Q: What is the target?

A: A DUF1488 domain-containing protein from Burkholderiaceae, possibly just one domain of it. The site spans helices and neighbouring loops.

Q: Here is the target sequence: MTSKLSINATISADRASVSFVAFTREREIQCNITRKALEQCFWAPAGASDERLLKALSDGYERISARVHRKFLAHPSNSIHLDVMDFSS

The starting binder is this nanobody: QVQLQESGGGLVEAGGSLRLSCLGSGLVSSIKRRGWFRQAPGKEREFVASIYVRSGSTNYADSVKGRFTISRDNAKNTVYLQMSSLKPEDTAVYYCAGELYSGDMVWGQGTQVTVSS

The two are predicted to dock like this:
């Protein structure tokens, strides 16, 4: 069921990351999460199709957006990058 | 808090079978989806199989479809991975994982599976 969150996301040309926009109360944050993070720390199979990769992003969005907000609070920026290390603990 | 503990790993010959178990303890009602990942030496951790706790809906990596079966026993708070037709490339540390309704992931400490030829 897709009635929860809809996420406008773009897979990079080299297919190594996914870009999306996260929202705070104050602004939009341009975000990027690596394929490796989605495969190692979420439910995307290794070598996942675009569809499975985006589903992993959508399914995990609460955790992903919380990490974006924590990084933003620590070091405010209009652009935030997430990798495996951001989810390892 | 939710804790997960794997068991059942070991040495097995190619073509053989092995069943892994993942016992959940603590606030297990907070778990939406449970599953297995694995990490072979020198490789990145990869998804193996998952099961939604409520619906029982399953999903598998292509490399294990038809050979591995994930199942659950909600009364025992345990998830199983039945592995059959094992191959040397299945050799890895297998990690149990749980996705909470919060979106957070909980991981076990891993159990070694070694498939000899």

Numbering each chain sequentially, without an antibody scheme, where do they meet?

A: Binder residues Arg33, Phe37, Phe47, Ser50, Glu99 and Met105 gather around the target's Trp43, while polar contacts reach target Lys36, Gln40, Arg52 and Asp59. All structures and outcomes here are computed predictions, with no laboratory measurement behind them.

Q: Each mutant is compared with the working design, the best so far. Binder Ser102, in CDR3, grazes target Glu62. What is the predicted outcome of Ser102 to Tyr?

A: An improvement, so Tyr102 enters the working design. It too only grazes Glu62, so the contacts don't explain the gain.

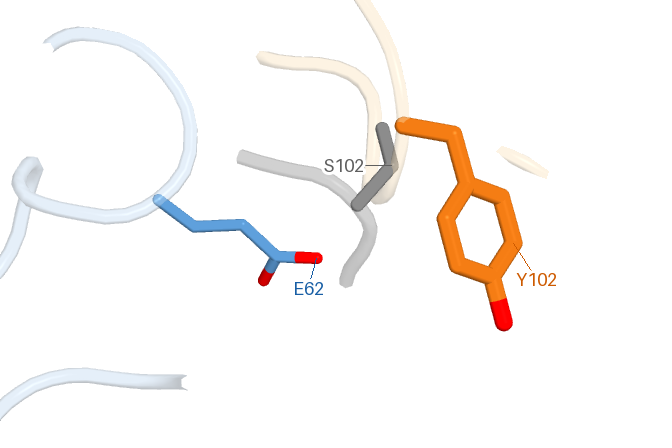
Ser102 to Tyr, with the old side chain gray, the new one orange and target Glu62 blue. Each close-up shows one of several predicted models, with close polar atoms joined by dashes; a bond that most other predictions lack is treated as absent in the text.

Q: Binder Arg33, in CDR1, rests against target Trp43. Is Arg33 to Tyr predicted to be beneficial, detrimental or neutral?

A: Strongly detrimental, so arginine stays. The mutant has no reliable placement on the target. A rigid ring may fit poorly where a flexible, charged chain lay.

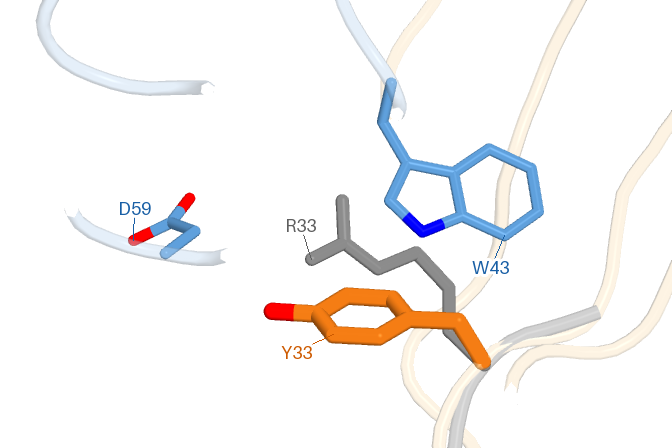
Arg33 to Tyr, with target Trp43 and Asp59.

Q: Binder Ala97, in CDR3, lightly brushes target Trp43. Does the Ala97 to Gly mutant retain less predicted affinity than the working design?

A: Yes, it retains less, and alanine stays. Glycine brushes Trp43 too, but losing the methyl group may loosen the base of the loop.

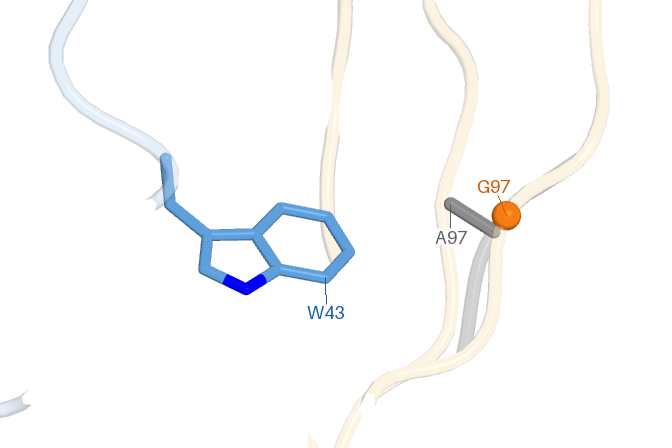
Ala97 to Gly, with target Trp43.

Q: Binder Glu99, in CDR3, lies against target Trp43 and hydrogen-bonds to it. Is the Glu99 to Trp mutant expected to bind less well?

A: Yes, far less well, and it is dropped. No dependable complex emerges. Tryptophan probably crowds the site and cannot replace glutamate as a hydrogen-bond acceptor.

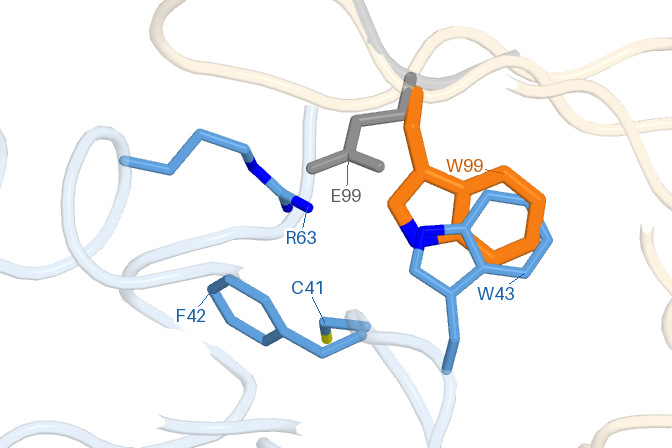
Glu99 to Trp, overlaid on the earlier design's pose, with target Cys41, Phe42, Trp43 and Arg63.

Q: Binder Asn59, in CDR2, hydrogen-bonds to target Arg52. Is the effect of Asn59 to Trp on predicted affinity positive, negative or null?

A: Essentially null, so asparagine remains. Tryptophan gives up the bond and leans on target Lys55, perhaps an even trade.

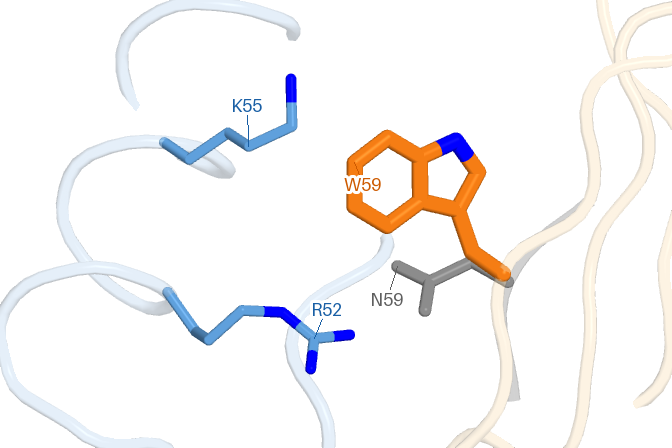
Asn59 to Trp, with target Arg52 and Lys55.

Q: Binder Gly35, in CDR1, just reaches target Trp43. What does Gly35 to Ala do to modelled binding?

A: It causes a large reduction, so glycine stays. The binder's placement becomes uncertain, suggesting there is no room here for even a methyl group.

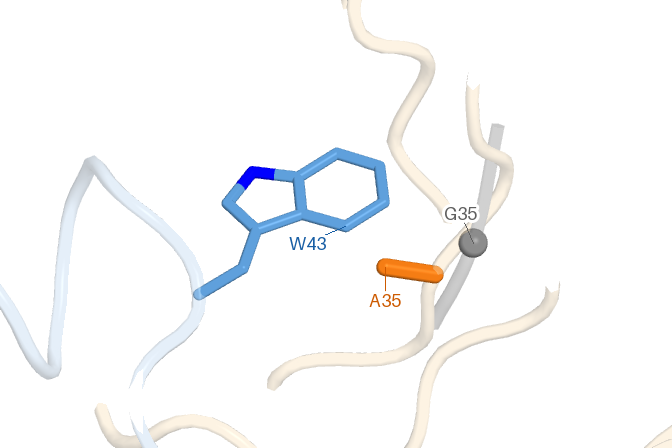
Gly35 to Ala, with target Trp43.

Q: Back at binder Glu99, with its hydrogen bond to target Trp43, which label fits Glu99 to Arg: beneficial, detrimental or neutral?

A: Severely detrimental in the prediction, and glutamate is kept. No trustworthy pose results. Arginine, like tryptophan, is larger and lacks the carboxylate, and it may also repel target Arg63.

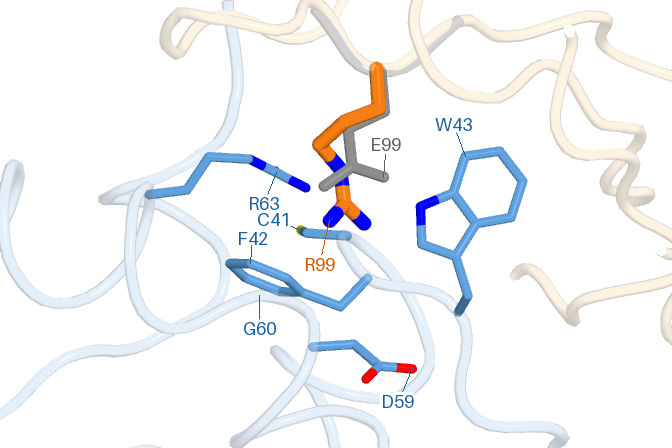
Glu99 to Arg, overlaid on the earlier design's pose, with target residues including Trp43, Asp59 and Arg63.

Q: Binder Gly103, in CDR3, skims target Arg63. Does Gly103 to Glu leave less computed affinity?

A: No, the mutant holds more and becomes the working design. The Glu103 backbone hydrogen-bonds to Arg63. Binder Lys32 gains a bond to the backbone of target Asp59, and binder Asp104 settles against target Phe87, while binder Arg45 loses its bond to the backbone of target Gln40. The benefit may come from a reshaped loop more than from the added charge.

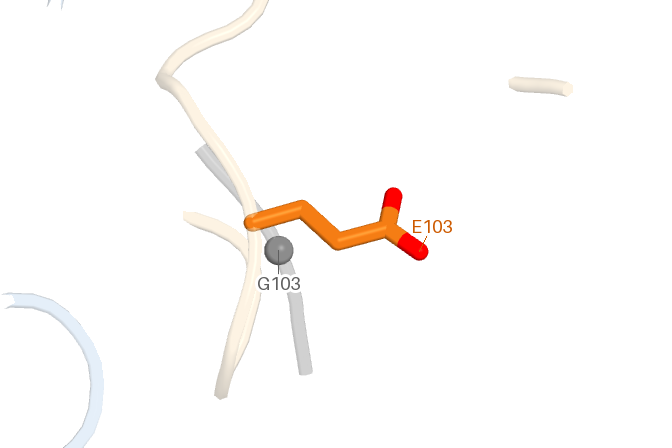
Gly103 to Glu, with no target residue near enough to draw.

Q: Binder Tyr101, in CDR3, has only faint contact with target Glu62 and Arg63. Is the Tyr101 to Arg mutant predicted to bind less well?

A: No, about as well, and tyrosine remains. Arginine presses against Glu62 and forms a salt bridge, and binder Glu44 gains a hydrogen bond to target Gln40. The cost of shedding water may offset these contacts.

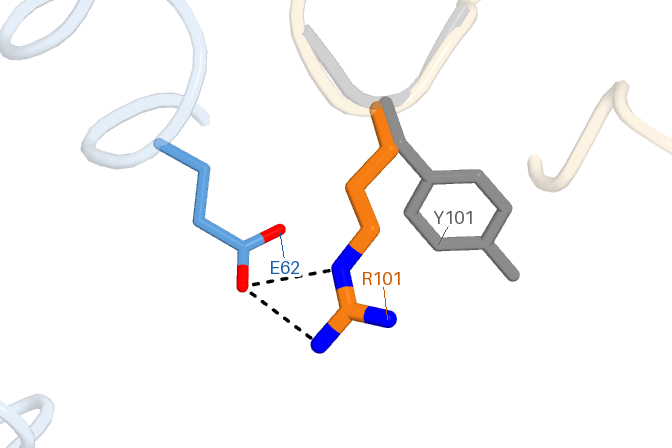
Tyr101 to Arg, with target Glu62.

Q: Binder Ser50, in CDR2, sits against target Trp43. Is the expected effect of Ser50 to Tyr positive, negative or null?

A: Positive, and Tyr50 is carried forward. It still meets Trp43, and its ring plausibly covers more of the indole. Binder Asp104 gains hydrogen bonds to the side chain and backbone of target Ser89, and the backbone of binder Arg45 bonds to target Gln40.

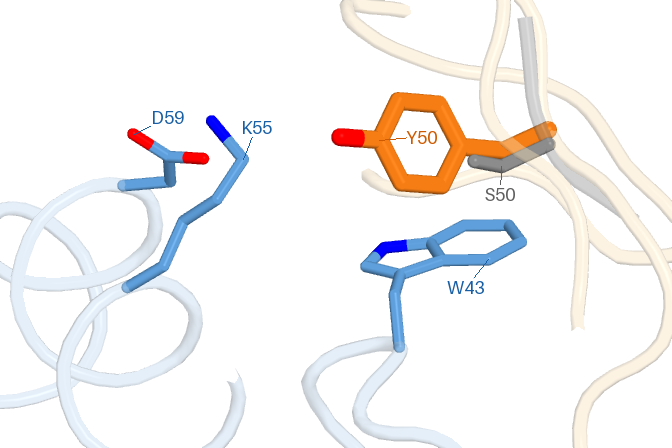
Ser50 to Tyr, with target Trp43, Lys55 and Asp59.

Q: Binder Arg33 still lies along target Trp43. What is the predicted binding outcome of Arg33 to Lys?

A: A reduction, so arginine stays. Lysine keeps the Trp43 contact, but binder Lys32, Arg45 and Asp104 lose hydrogen bonds, although binder Glu44 bonds to target Gln40. Taken with the tyrosine result, this suggests that arginine's reach and flat charged tip matter.

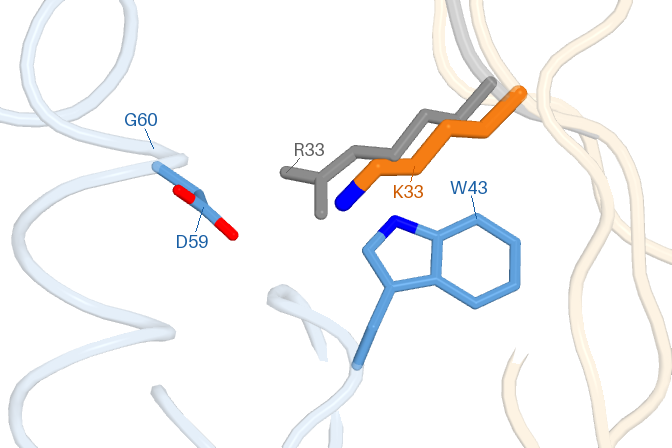
Arg33 to Lys, with target Trp43, Asp59 and Gly60.

Q: Returning to binder Asn59 and its bond to target Arg52, is Asn59 to Ser beneficial, detrimental or neutral?

A: Neutral, as modelled, so the working design is unchanged. Serine also bonds to Arg52. Since tryptophan does as well without that bond, the position seems tolerant.

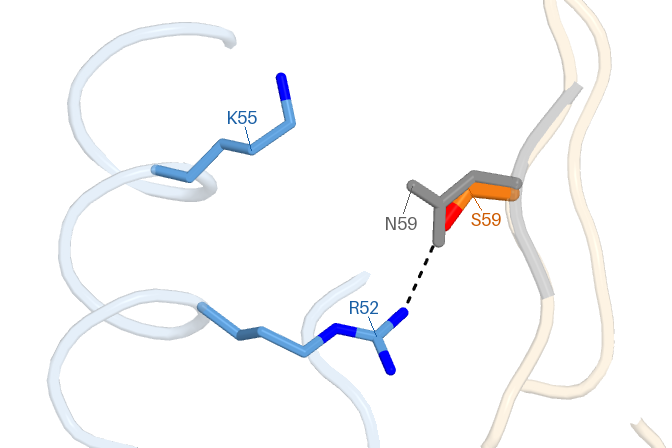
Asn59 to Ser, with target Arg52 and Lys55.

Q: Binder Tyr50 now rests on target Trp43. Does the Tyr50 to Trp mutant retain less predicted affinity?

A: Yes, far less, so tyrosine stays. Contact with Trp43 persists, and the binder's hydrogen bonds to target Gln40 rearrange, which hardly explains the drop. Perhaps tyrosine fills a space that serine underfills and tryptophan overfills.

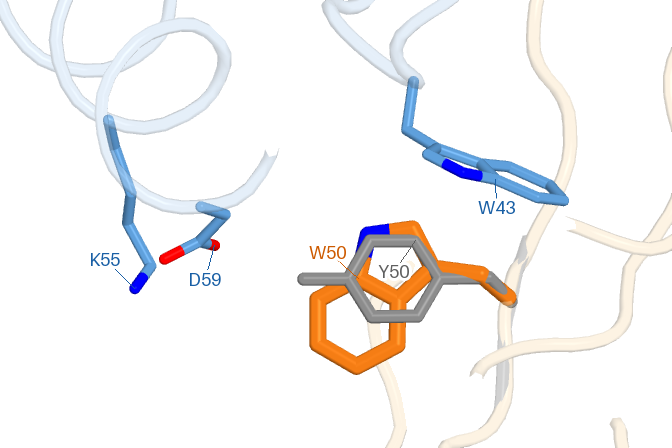
Tyr50 to Trp, with target Trp43, Lys55 and Asp59.

Q: In the working design, binder Tyr102 now lies against target Glu62. Is the Tyr102 to Asn mutant expected to bind less well?

A: Yes, much less well, and it is set aside. Asparagine only brushes target Arg63. Binder Asp104 and Arg45 lose their bonds to target Ser89 and Gln40, although binder Arg33 pairs with target Asp59 and binder Glu44 bonds to Gln40. A short side chain may support this loop poorly.

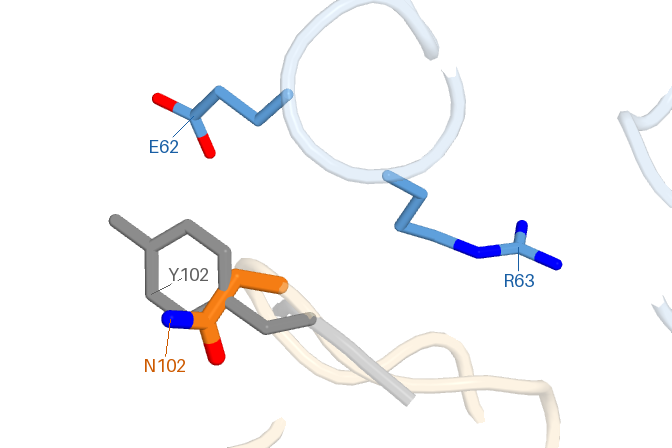
Tyr102 to Asn, with target Glu62 and Arg63.

Q: Binder Asp104, in CDR3, forms a salt bridge with the target's Arg67, touches its Phe87 and hydrogen-bonds to its Ser89. Is the effect of Asp104 to Leu on computed affinity positive, negative or null?

A: Negative, so aspartate stays. Leucine nestles against target Phe87, Ser88 and Ser89, and binder Ala97 closes on target Trp43. That packing apparently cannot repay the lost salt bridge and hydrogen bonds.

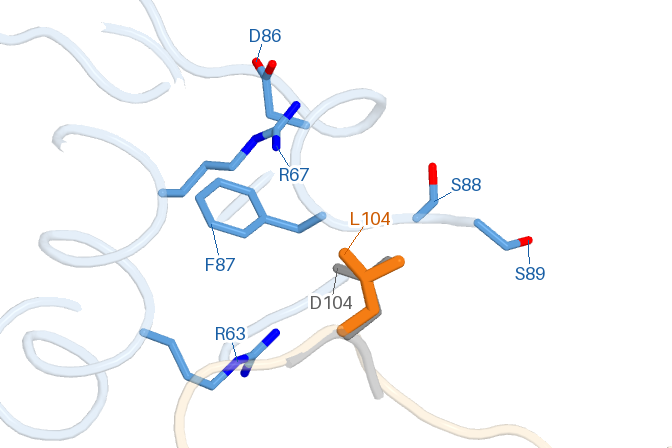
Asp104 to Leu, with target residues including Arg67, Phe87, Ser88 and Ser89.

Q: With binder Tyr102 still against target Glu62, what is the predicted outcome of Tyr102 to Lys?

A: No meaningful shift, and tyrosine is kept. Lysine just grazes target Arg63 and Ala66, and binder Arg45 loses its backbone bond to target Gln40. Given the serine and asparagine results, length may matter more here than an aromatic ring.

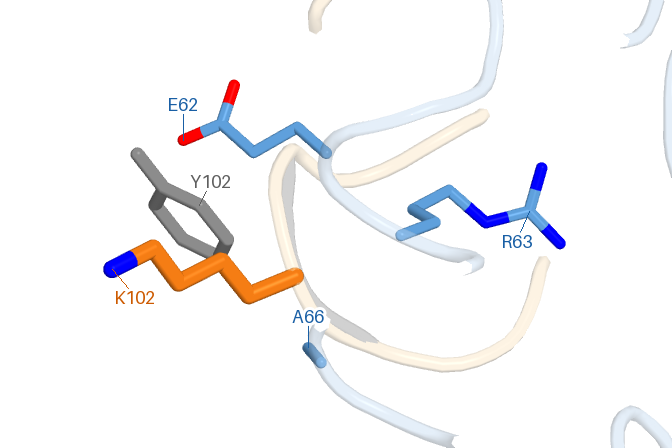
Tyr102 to Lys, with target Glu62, Arg63 and Ala66.

Q: Which design is best overall?

A: The one combining Ser50 to Tyr, Ser102 to Tyr and Gly103 to Glu. It is predicted to bind far better than the start, with a confidently modelled interface.

Its sequence is: QVQLQESGGGLVEAGGSLRLSCLGSGLVSSIKRRGWFRQAPGKEREFVAYIYVRSGSTNYADSVKGRFTISRDNAKNTVYLQMSSLKPEDTAVYYCAGELYYEDMVWGQGTQVTVSS

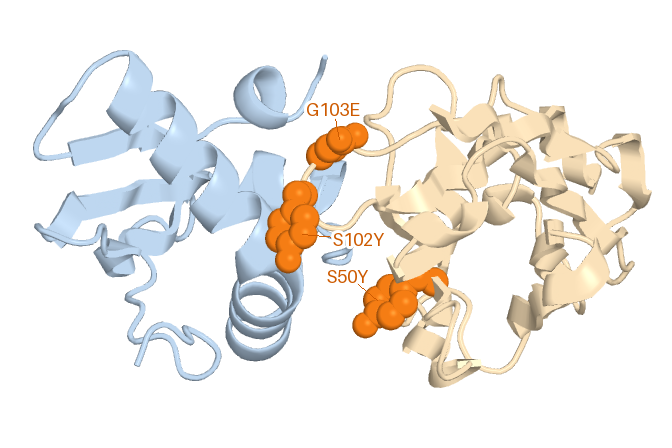
The whole final complex, target pale blue and binder pale orange, with binder side chains Tyr50, Tyr102 and Glu103 as orange spheres.

Q: What does this target want from a binder?

A: The predictions favor a snug enclosure for target Trp43, built from binder Arg33, Phe37, Phe47, Tyr50, Glu99 and Met105, with glycine at 35 and alanine at 97. In CDR3 they favor acidic Glu99 and Asp104 facing target Arg63 and Arg67, glutamate over glycine at 103, and a long side chain such as tyrosine or lysine at 102. Binder positions 59 and 101 tolerate the replacements tried.

They disfavor added bulk at binder position 35, tryptophan at 50, glycine at 97, a short side chain at 102, losing the acid at 99 or 104, and replacing Arg33, even with lysine.